Designing a minibinder for a Bacteroidales FMN reductase

We start with a largely helical, 75-residue minibinder, modelled against the helices and loops of an NADPH-dependent FMN reductase from Bacteroidales. Every structure and verdict on binding here is computed, with no experiment behind it.

The target is: MSKKVLILSGSPRHRGNSDILCDQFMKGALEAGNEVEKFFIADHNIGYCSACYYCRHHDGECCKKDDMRLLMPKLLEADVIVLATPVYMYSLSAQLKAVIDRAVAQYEVIRDKEMYYIMTAAEDEPNTMDTTLGCLRGWADCIPGSKEMGVIYGKGVYEKGEVLSTPAFNEAYQMGKSVK

The starting binder is: GEEFIEEATEEQLRELARYALKFMVANGLLEPGAEEYVDDDDGNFRAIVLSIFRKNLTEEQKEEVKEYYEENIAQ

The two are predicted to dock like this:
């Protein structure tokens, strides 16, 4: 059964290590017969939430006229959401966080999503990604009916492309193939 | 031992990264696929090669890959 997969790439750079893993997830998910779209956040104009509450009074419409208007329908329509980020300063990227904050406009309407998380970090310590994972799971907890389906850890990778020689490269592909 | 990697040109490093990834696949150190990814124009090939040498190869394997570089890539 085909699913709509939305991959949110929070990398500030095309082909950063987490973005490479997004490409592998997409390859696997496409081969499994799904509809897959990667949204590379840094290519878009998505401003910060201003906490103005306009959306509360206007049927979930945000007053900001930026590219969140392109992304929000994709979030609503997706069956599967993949959140991908490099771990900077033990947390998710500013790019991904801006999207998460802006999704508050429709937070009660986004529902019933299968969630995947992709993280890369320069450090190789066992718990280097715990805080970032907690943040991603915290957002998923706000989504009624969300299910965590998988987590990919690309540890010990900093420079562009170092993830290519790690197990995470194939793991991302295989996890994408598991989407059914 | 890794001075040749620091001195190599960008084109030499791309070729070396491709070979080193193929070497890993051939020796059961990596599943196939990553070596094809190197054909794109973007990436830090010096970092990729250094990561492979430091984290994935035995000293004997490093020497084998270095010999290939000297014979086939360094000119």
């Amino acid at each position: 059964m085909s699913k709509k997969v939305l991959i949110l790439s929070g990398s500030p750079r095309h082909r950063g290590n987490s973005d490479i893993l997004c490409d592998q997830f997409m390859k696997g998910a496409l081969e499994a017969g799904n509809e897959v779209e990667k949204f590379f956040i840094a290519d878009h104009n998505i401003g910060y939430c201003s906490a103005c509450y306009y959306c509360r009074h206007h049927d979930g419409e945000c007053c900001k006229k930026d590219d969140m208007r392109l992304l929000m329908p994709k979030l609503l329509e997706a069956d599967v959401i993949v959140l991908a980020t490099p771990v900077y300063m033990y947390s998710l990227s500013a790019q991904l966080k801006a999207v998460i904050d802006r999704a508050v406009a429709q937070y009660e309407v986004i529902r019933d999503k299968e969630m995947y998380y992709i993280m890369t970090a320069a450090e190789d310590e066992p718990n280097t990604m715990d805080t970032t994972l907690g943040c991603l799971r915290g957002w998923a907890d706000c989504i009624p009916g969300s299910k965590e389906m998988g987590v990919i850890y690309g540890k010990g990778v900093y420079e562009k492309g170092e993830v290519l020689s790690t197990p995470a490269f194939n793991e991302a592909y295989q996890m994408g193939k598991s989407v059914k | 031992g890794e001075e040749f990697i620091e001195e190599a040109t960008e084109e030499q490093l791309r070729e070396l990264a491709r070979y080193a990834l193929k070497f890993m696949v051939a020796n059961g150190l990596l599943e196939p696929g990553a070596e094809e990814y190197v054909d794109d124009d973007d990436g830090n090939f010096r970092a990729i090669v250094l990561s492979i040498f430091r984290k994935n190869l035995t000293e004997e394997q490093k020497e084998e890959v270095k010999e290939y570089y000297e014979e086939n890539i360094a000119q």

The binder's Leu21, Met24, Leu30 and Ile52 surround target Ser165, while Ala34 and Tyr37, on its third helix, rest against target Leu164 and Phe169. The binder loop that follows meets the target's charged Arg15, Glu159 and Lys160. Each trial mutates the best binder so far, which we call the parent sequence.

Carrying G33M, the binder forms a weaker predicted interaction than the parent sequence. This loop glycine only grazes target Phe169, and with methionine the binder cannot be placed reliably. Perhaps the loop needs glycine's flexibility.

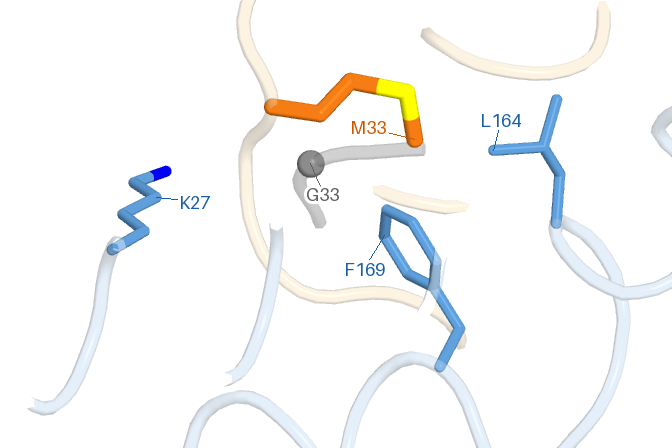
G33M near target Lys27, Leu164 and Phe169, with the old side chain gray, the new one orange and the target blue. Here and below, any dashes link polar atoms that lie close in one sampled model; the discussion ignores those that don't recur across predictions.

The predicted effect of G43L is a large improvement. The loop glycine hardly reaches target Lys160, whereas leucine lies against both Lys160 and Arg15, plausibly covering their hydrocarbon stems. Binder Tyr37 loses its hydrogen bond to target Asp23, but this becomes the parent sequence.

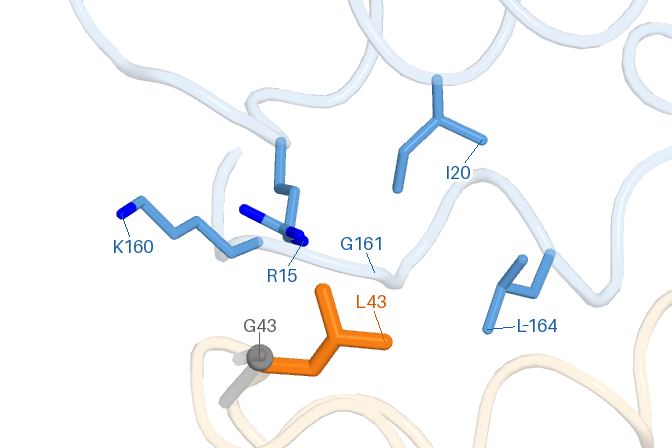
G43L among target Arg15, Lys160 and Leu164.

Given Y37I/I48H, predicted binding drops sharply. In the parent sequence, Tyr37 touches target Ile20, Leu164 and Phe169 and hydrogen-bonds to target Gln24, while Ile48, on the fourth helix, covers target Gly161. The mutant has no dependable pose, so we cannot divide the blame.

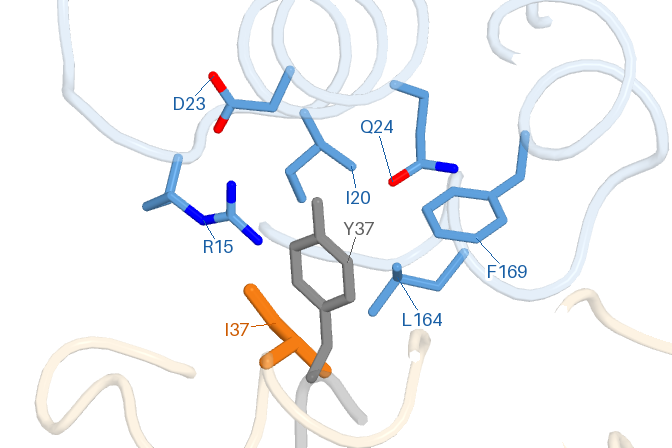
Y37I near target Ile20, Gln24, Leu164 and Phe169.

Next is N44D/I48M, whose modelled binding is weaker than the parent's. Methionine still covers target Gly161, and aspartate keeps the backbone hydrogen bond to target Lys160. However, asparagine's hydrogen bond to target Glu159 gives way to neighbouring negative charges, a plausible penalty.

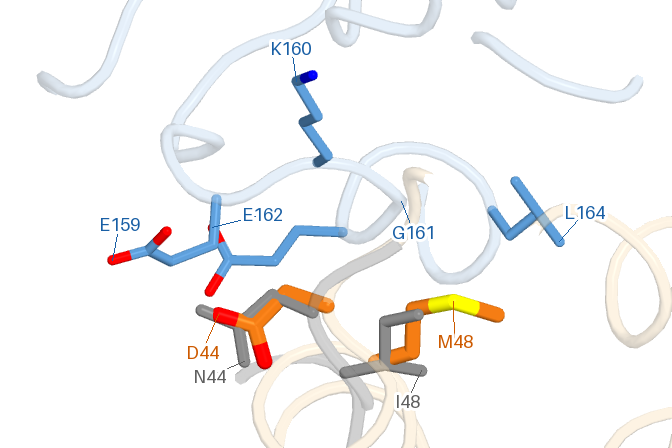
N44D/I48M along target Glu159, Lys160 and Gly161.

For M24S/D40E, the forecast is much worse binding. Glutamate preserves the loop's salt bridge to target Arg15, but serine gives up methionine's packing from the second helix onto target Ser165, and binder Ile52 loses that contact too. New polar links, from binder Asp42 to target Arg15 and binder Ser51 to target Ser165, apparently cannot compensate.

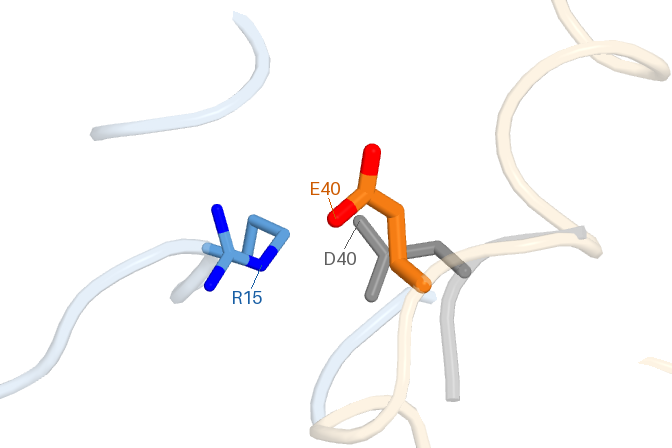
D40E beside target Arg15.

With A34I/N56Q, the predicted interaction is far weaker, and no trustworthy pose emerges. Binder Ala34 nestles against target Leu164 and Phe169, while binder Asn56 only brushes target Ser165. A branched side chain may crowd the alanine's site, though neither mutation is tested alone.

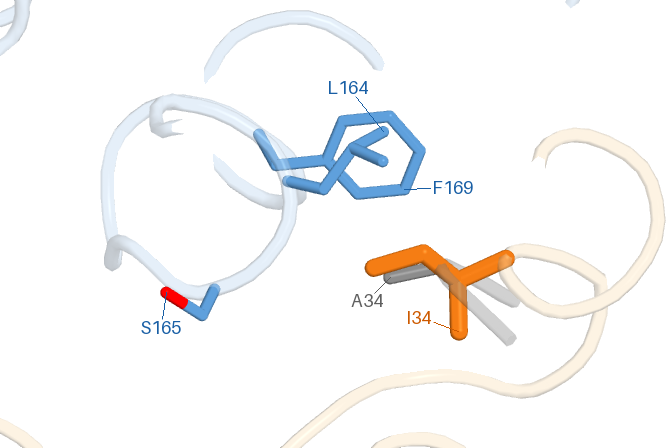
A34I near target Leu164, Ser165 and Phe169.

D42E leaves computed target engagement about the same. Either acid in this loop forms a salt bridge with target Lys160, although glutamate here loses the packing against target Arg15. We keep the parent sequence.

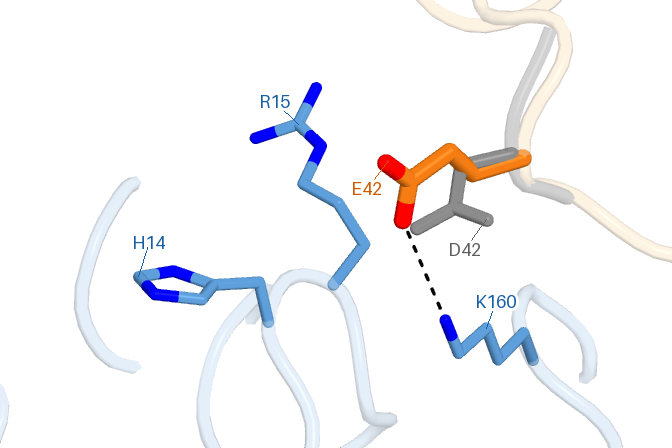
D42E near target His14, Arg15 and Lys160.

Given E67R/A74K, predicted binding stays level. These positions, in the binder's fifth helix and tail, make no lasting target contact before or after, and neither mutation is kept.

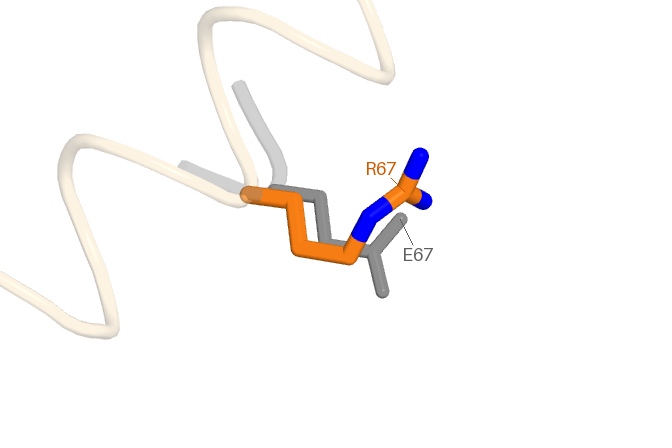
E67R, with no target residue close enough to draw.

Now take L30F, whose computed binding is weaker than the parent's. The loop leucine touches target Ser165, and phenylalanine extends this to Leu164 and Thr166. But binder Met24 loses its hold on target Ser165, suggesting that the ring gains surface at a neighbour's expense.

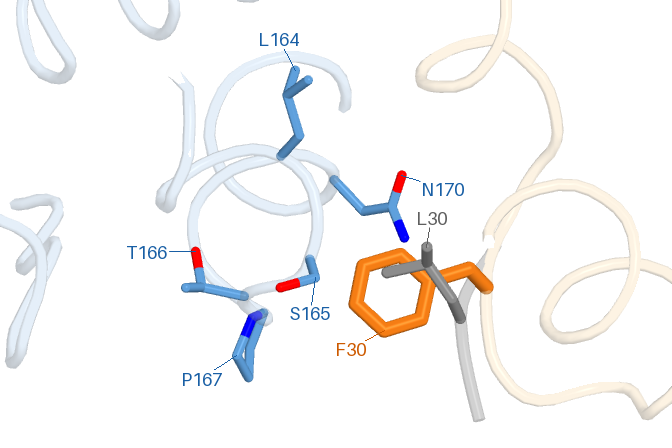
L30F beside target Leu164, Ser165 and Thr166.

For Y37Q, the prediction is better binding. Glutamine gives up tyrosine's contacts with target Ile20 and Gln24, keeps those with Leu164 and Phe169, and hydrogen-bonds to target Arg15. Meanwhile, binder Leu21 reaches target Leu164, and binder Leu43 leaves target Arg15. A slim, polar-tipped side chain seems to suit this border between oily and charged surfaces. We carry Y37Q forward alongside G43L.

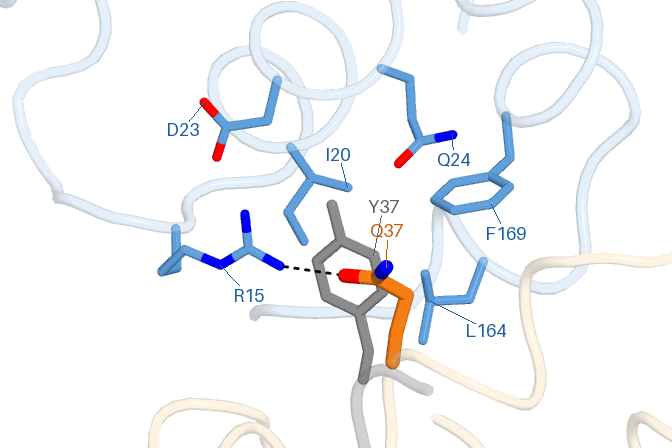
Y37Q among target Arg15, Leu164 and Phe169.

Carrying D42E/L43D, the binder is expected to hold far more weakly. Glutamate keeps the salt bridge to target Lys160, while aspartate exchanges leucine's packing there for a bridge to target Arg15. Binder Gln37 loses target Leu164, and its hydrogen bond to target Arg15 becomes a backbone one. Added charge may be a poor substitute for nonpolar cover.

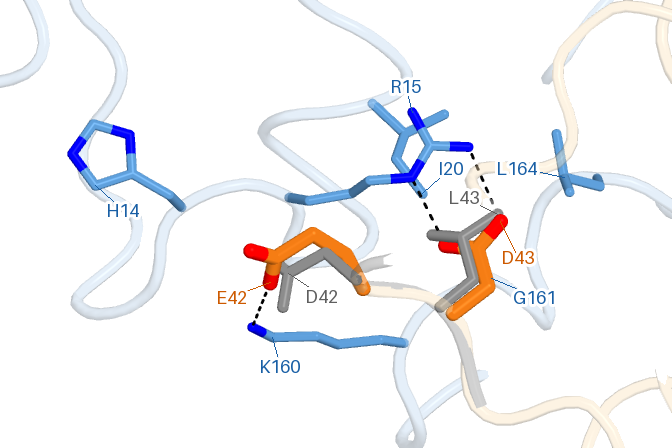
D42E/L43D near target Arg15 and Lys160.

The effect of E2L on predicted engagement is negligible. Neither residue at this end of the binder holds onto the target, and the parent sequence stands.

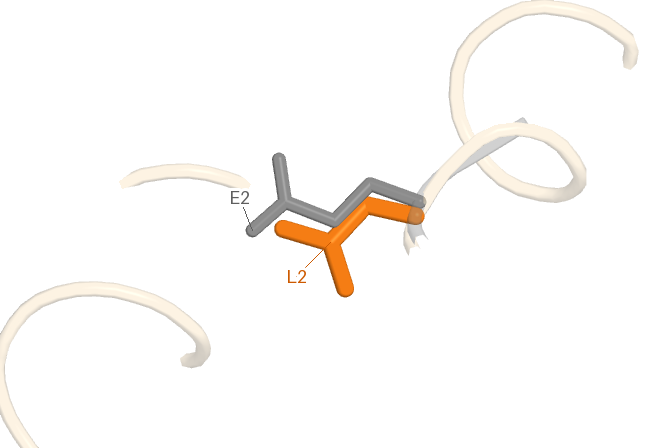
E2L, with no target residue within drawing range.

Given Q37F, modelled binding falls steeply. The ring touches target Arg15, Ile20, Leu164 and Phe169, but cannot make glutamine's hydrogen bond. Since tyrosine also made one, a polar tip appears more valuable here than extra packing.

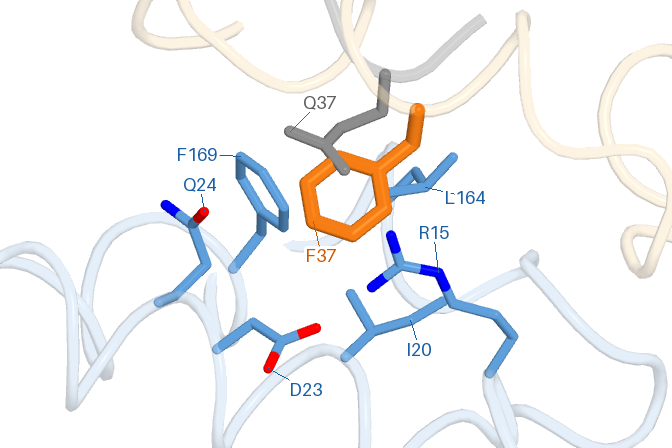
Q37F among target Arg15, Ile20, Leu164 and Phe169.

We turn to G33F/I48Y, whose predicted binding is far weaker than the parent's. Large rings replace the glycine near target Phe169 and the isoleucine over target Gly161. Crowding is plausible, but without a reliable pose we have no new contacts to check.

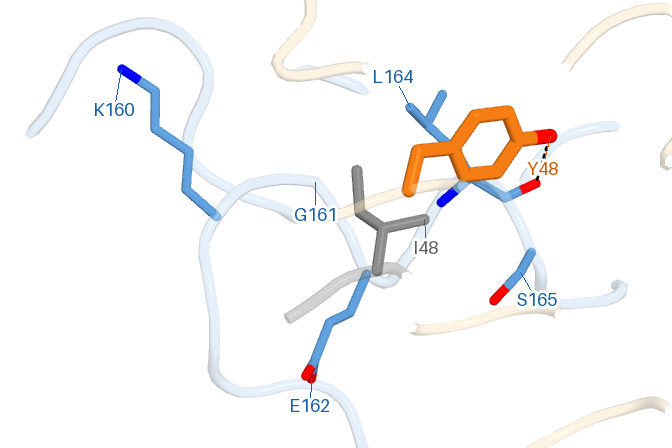
I48Y near target Gly161, Glu162 and Leu164.

For L43M/N44S, the computed verdict is much worse binding. Methionine settles on target Gly161 and Leu164 instead of Lys160. Serine retains asparagine's hydrogen bonds but not its packing against target Glu159, and binder Asp42 slips off target Arg15. Hydrogen bonds alone seem insufficient to seat this loop.

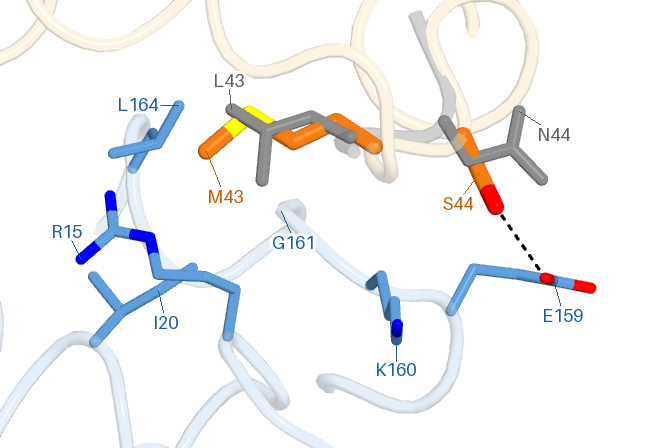
L43M/N44S along target Glu159, Lys160, Gly161 and Leu164.

With A34L/E36W, the modelled interaction is far weaker. Leucine keeps alanine's contact with target Phe169 but trades Leu164 for Asn170. Tryptophan, replacing a glutamate that skimmed target Lys27, takes up target Leu164 and Phe169, and binder Gln37 loses both. The added bulk appears to reseat the third helix.

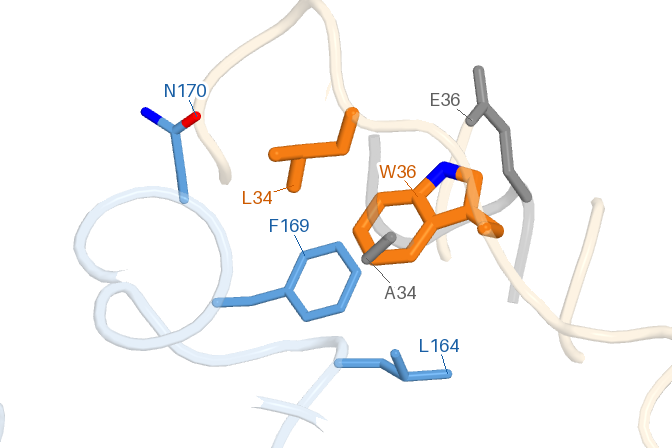
A34L/E36W near target Leu164, Phe169 and Asn170, with the old binder laid onto the new pose.

D40Y reduces predicted target engagement. Tyrosine still leans on target Arg15, but aspartate's salt bridge is gone, which suggests that this loop position needs its charge.

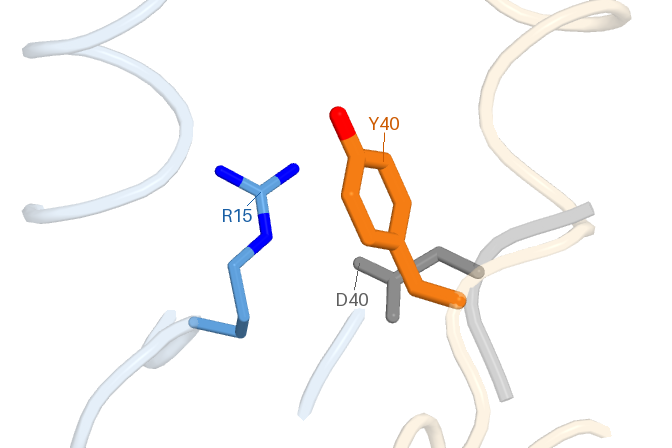
D40Y beside target Arg15.

Given K22L/D42E, predicted binding rises, and we keep both mutations. Binder position 22, on the second helix, has no steady target contact either way, and glutamate repeats aspartate's contacts with target Arg15 and Lys160. The contacts do not explain the gain. D42E alone was neutral, but in an earlier parent sequence, so the credit stays with the pair.

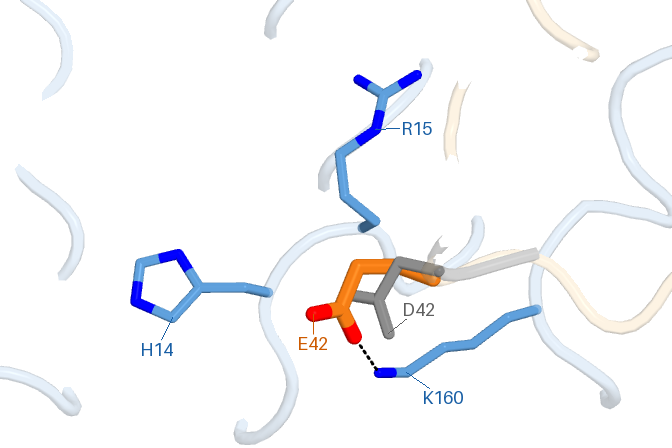
D42E beside target His14, Arg15 and Lys160.

The best design overall thus carries K22L/Y37Q/D42E/G43L. Its interface is modelled with confidence, and its predicted binding is far better than that of the starting design.

Its sequence is: GEEFIEEATEEQLRELARYALLFMVANGLLEPGAEEQVDDDELNFRAIVLSIFRKNLTEEQKEEVKEYYEENIAQ

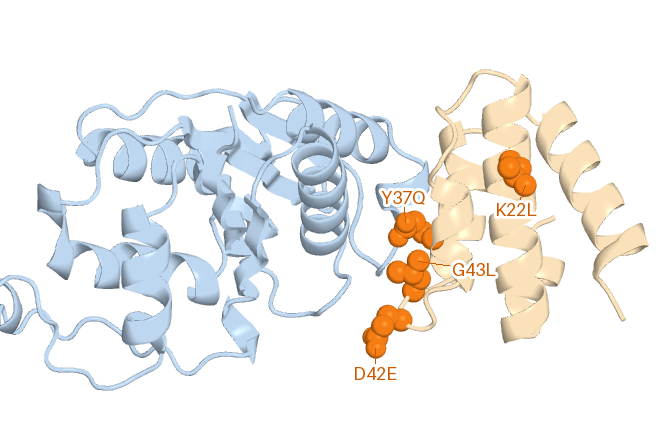
The final complex, with the target pale blue, the binder pale orange and the side chains that differ from the start as orange spheres.

So what does this target want? In the binder's loop, the predictions favor acids at 40 and 42 to pair with target Arg15 and Lys160, leucine at 43 to cover that lysine, and asparagine at 44 to pack against and hydrogen-bond with target Glu159. Over target Leu164 and Phe169, they favor a small alanine at binder position 34 and a glutamine at 37 whose tip reaches target Arg15. They also favor keeping the binder's nonpolar Leu21, Met24, Leu30 and Ile52 around target Ser165, and its Ile48 over target Gly161.

In the binder, the predictions argue against bulk at 33, phenylalanine at 30 or 37, and losing the charge at 40. Less certainly, because these mutations come only in pairs, they discourage enlarging 34, shrinking 24, replacing the isoleucine at 48, and adding acids at 43 or 44.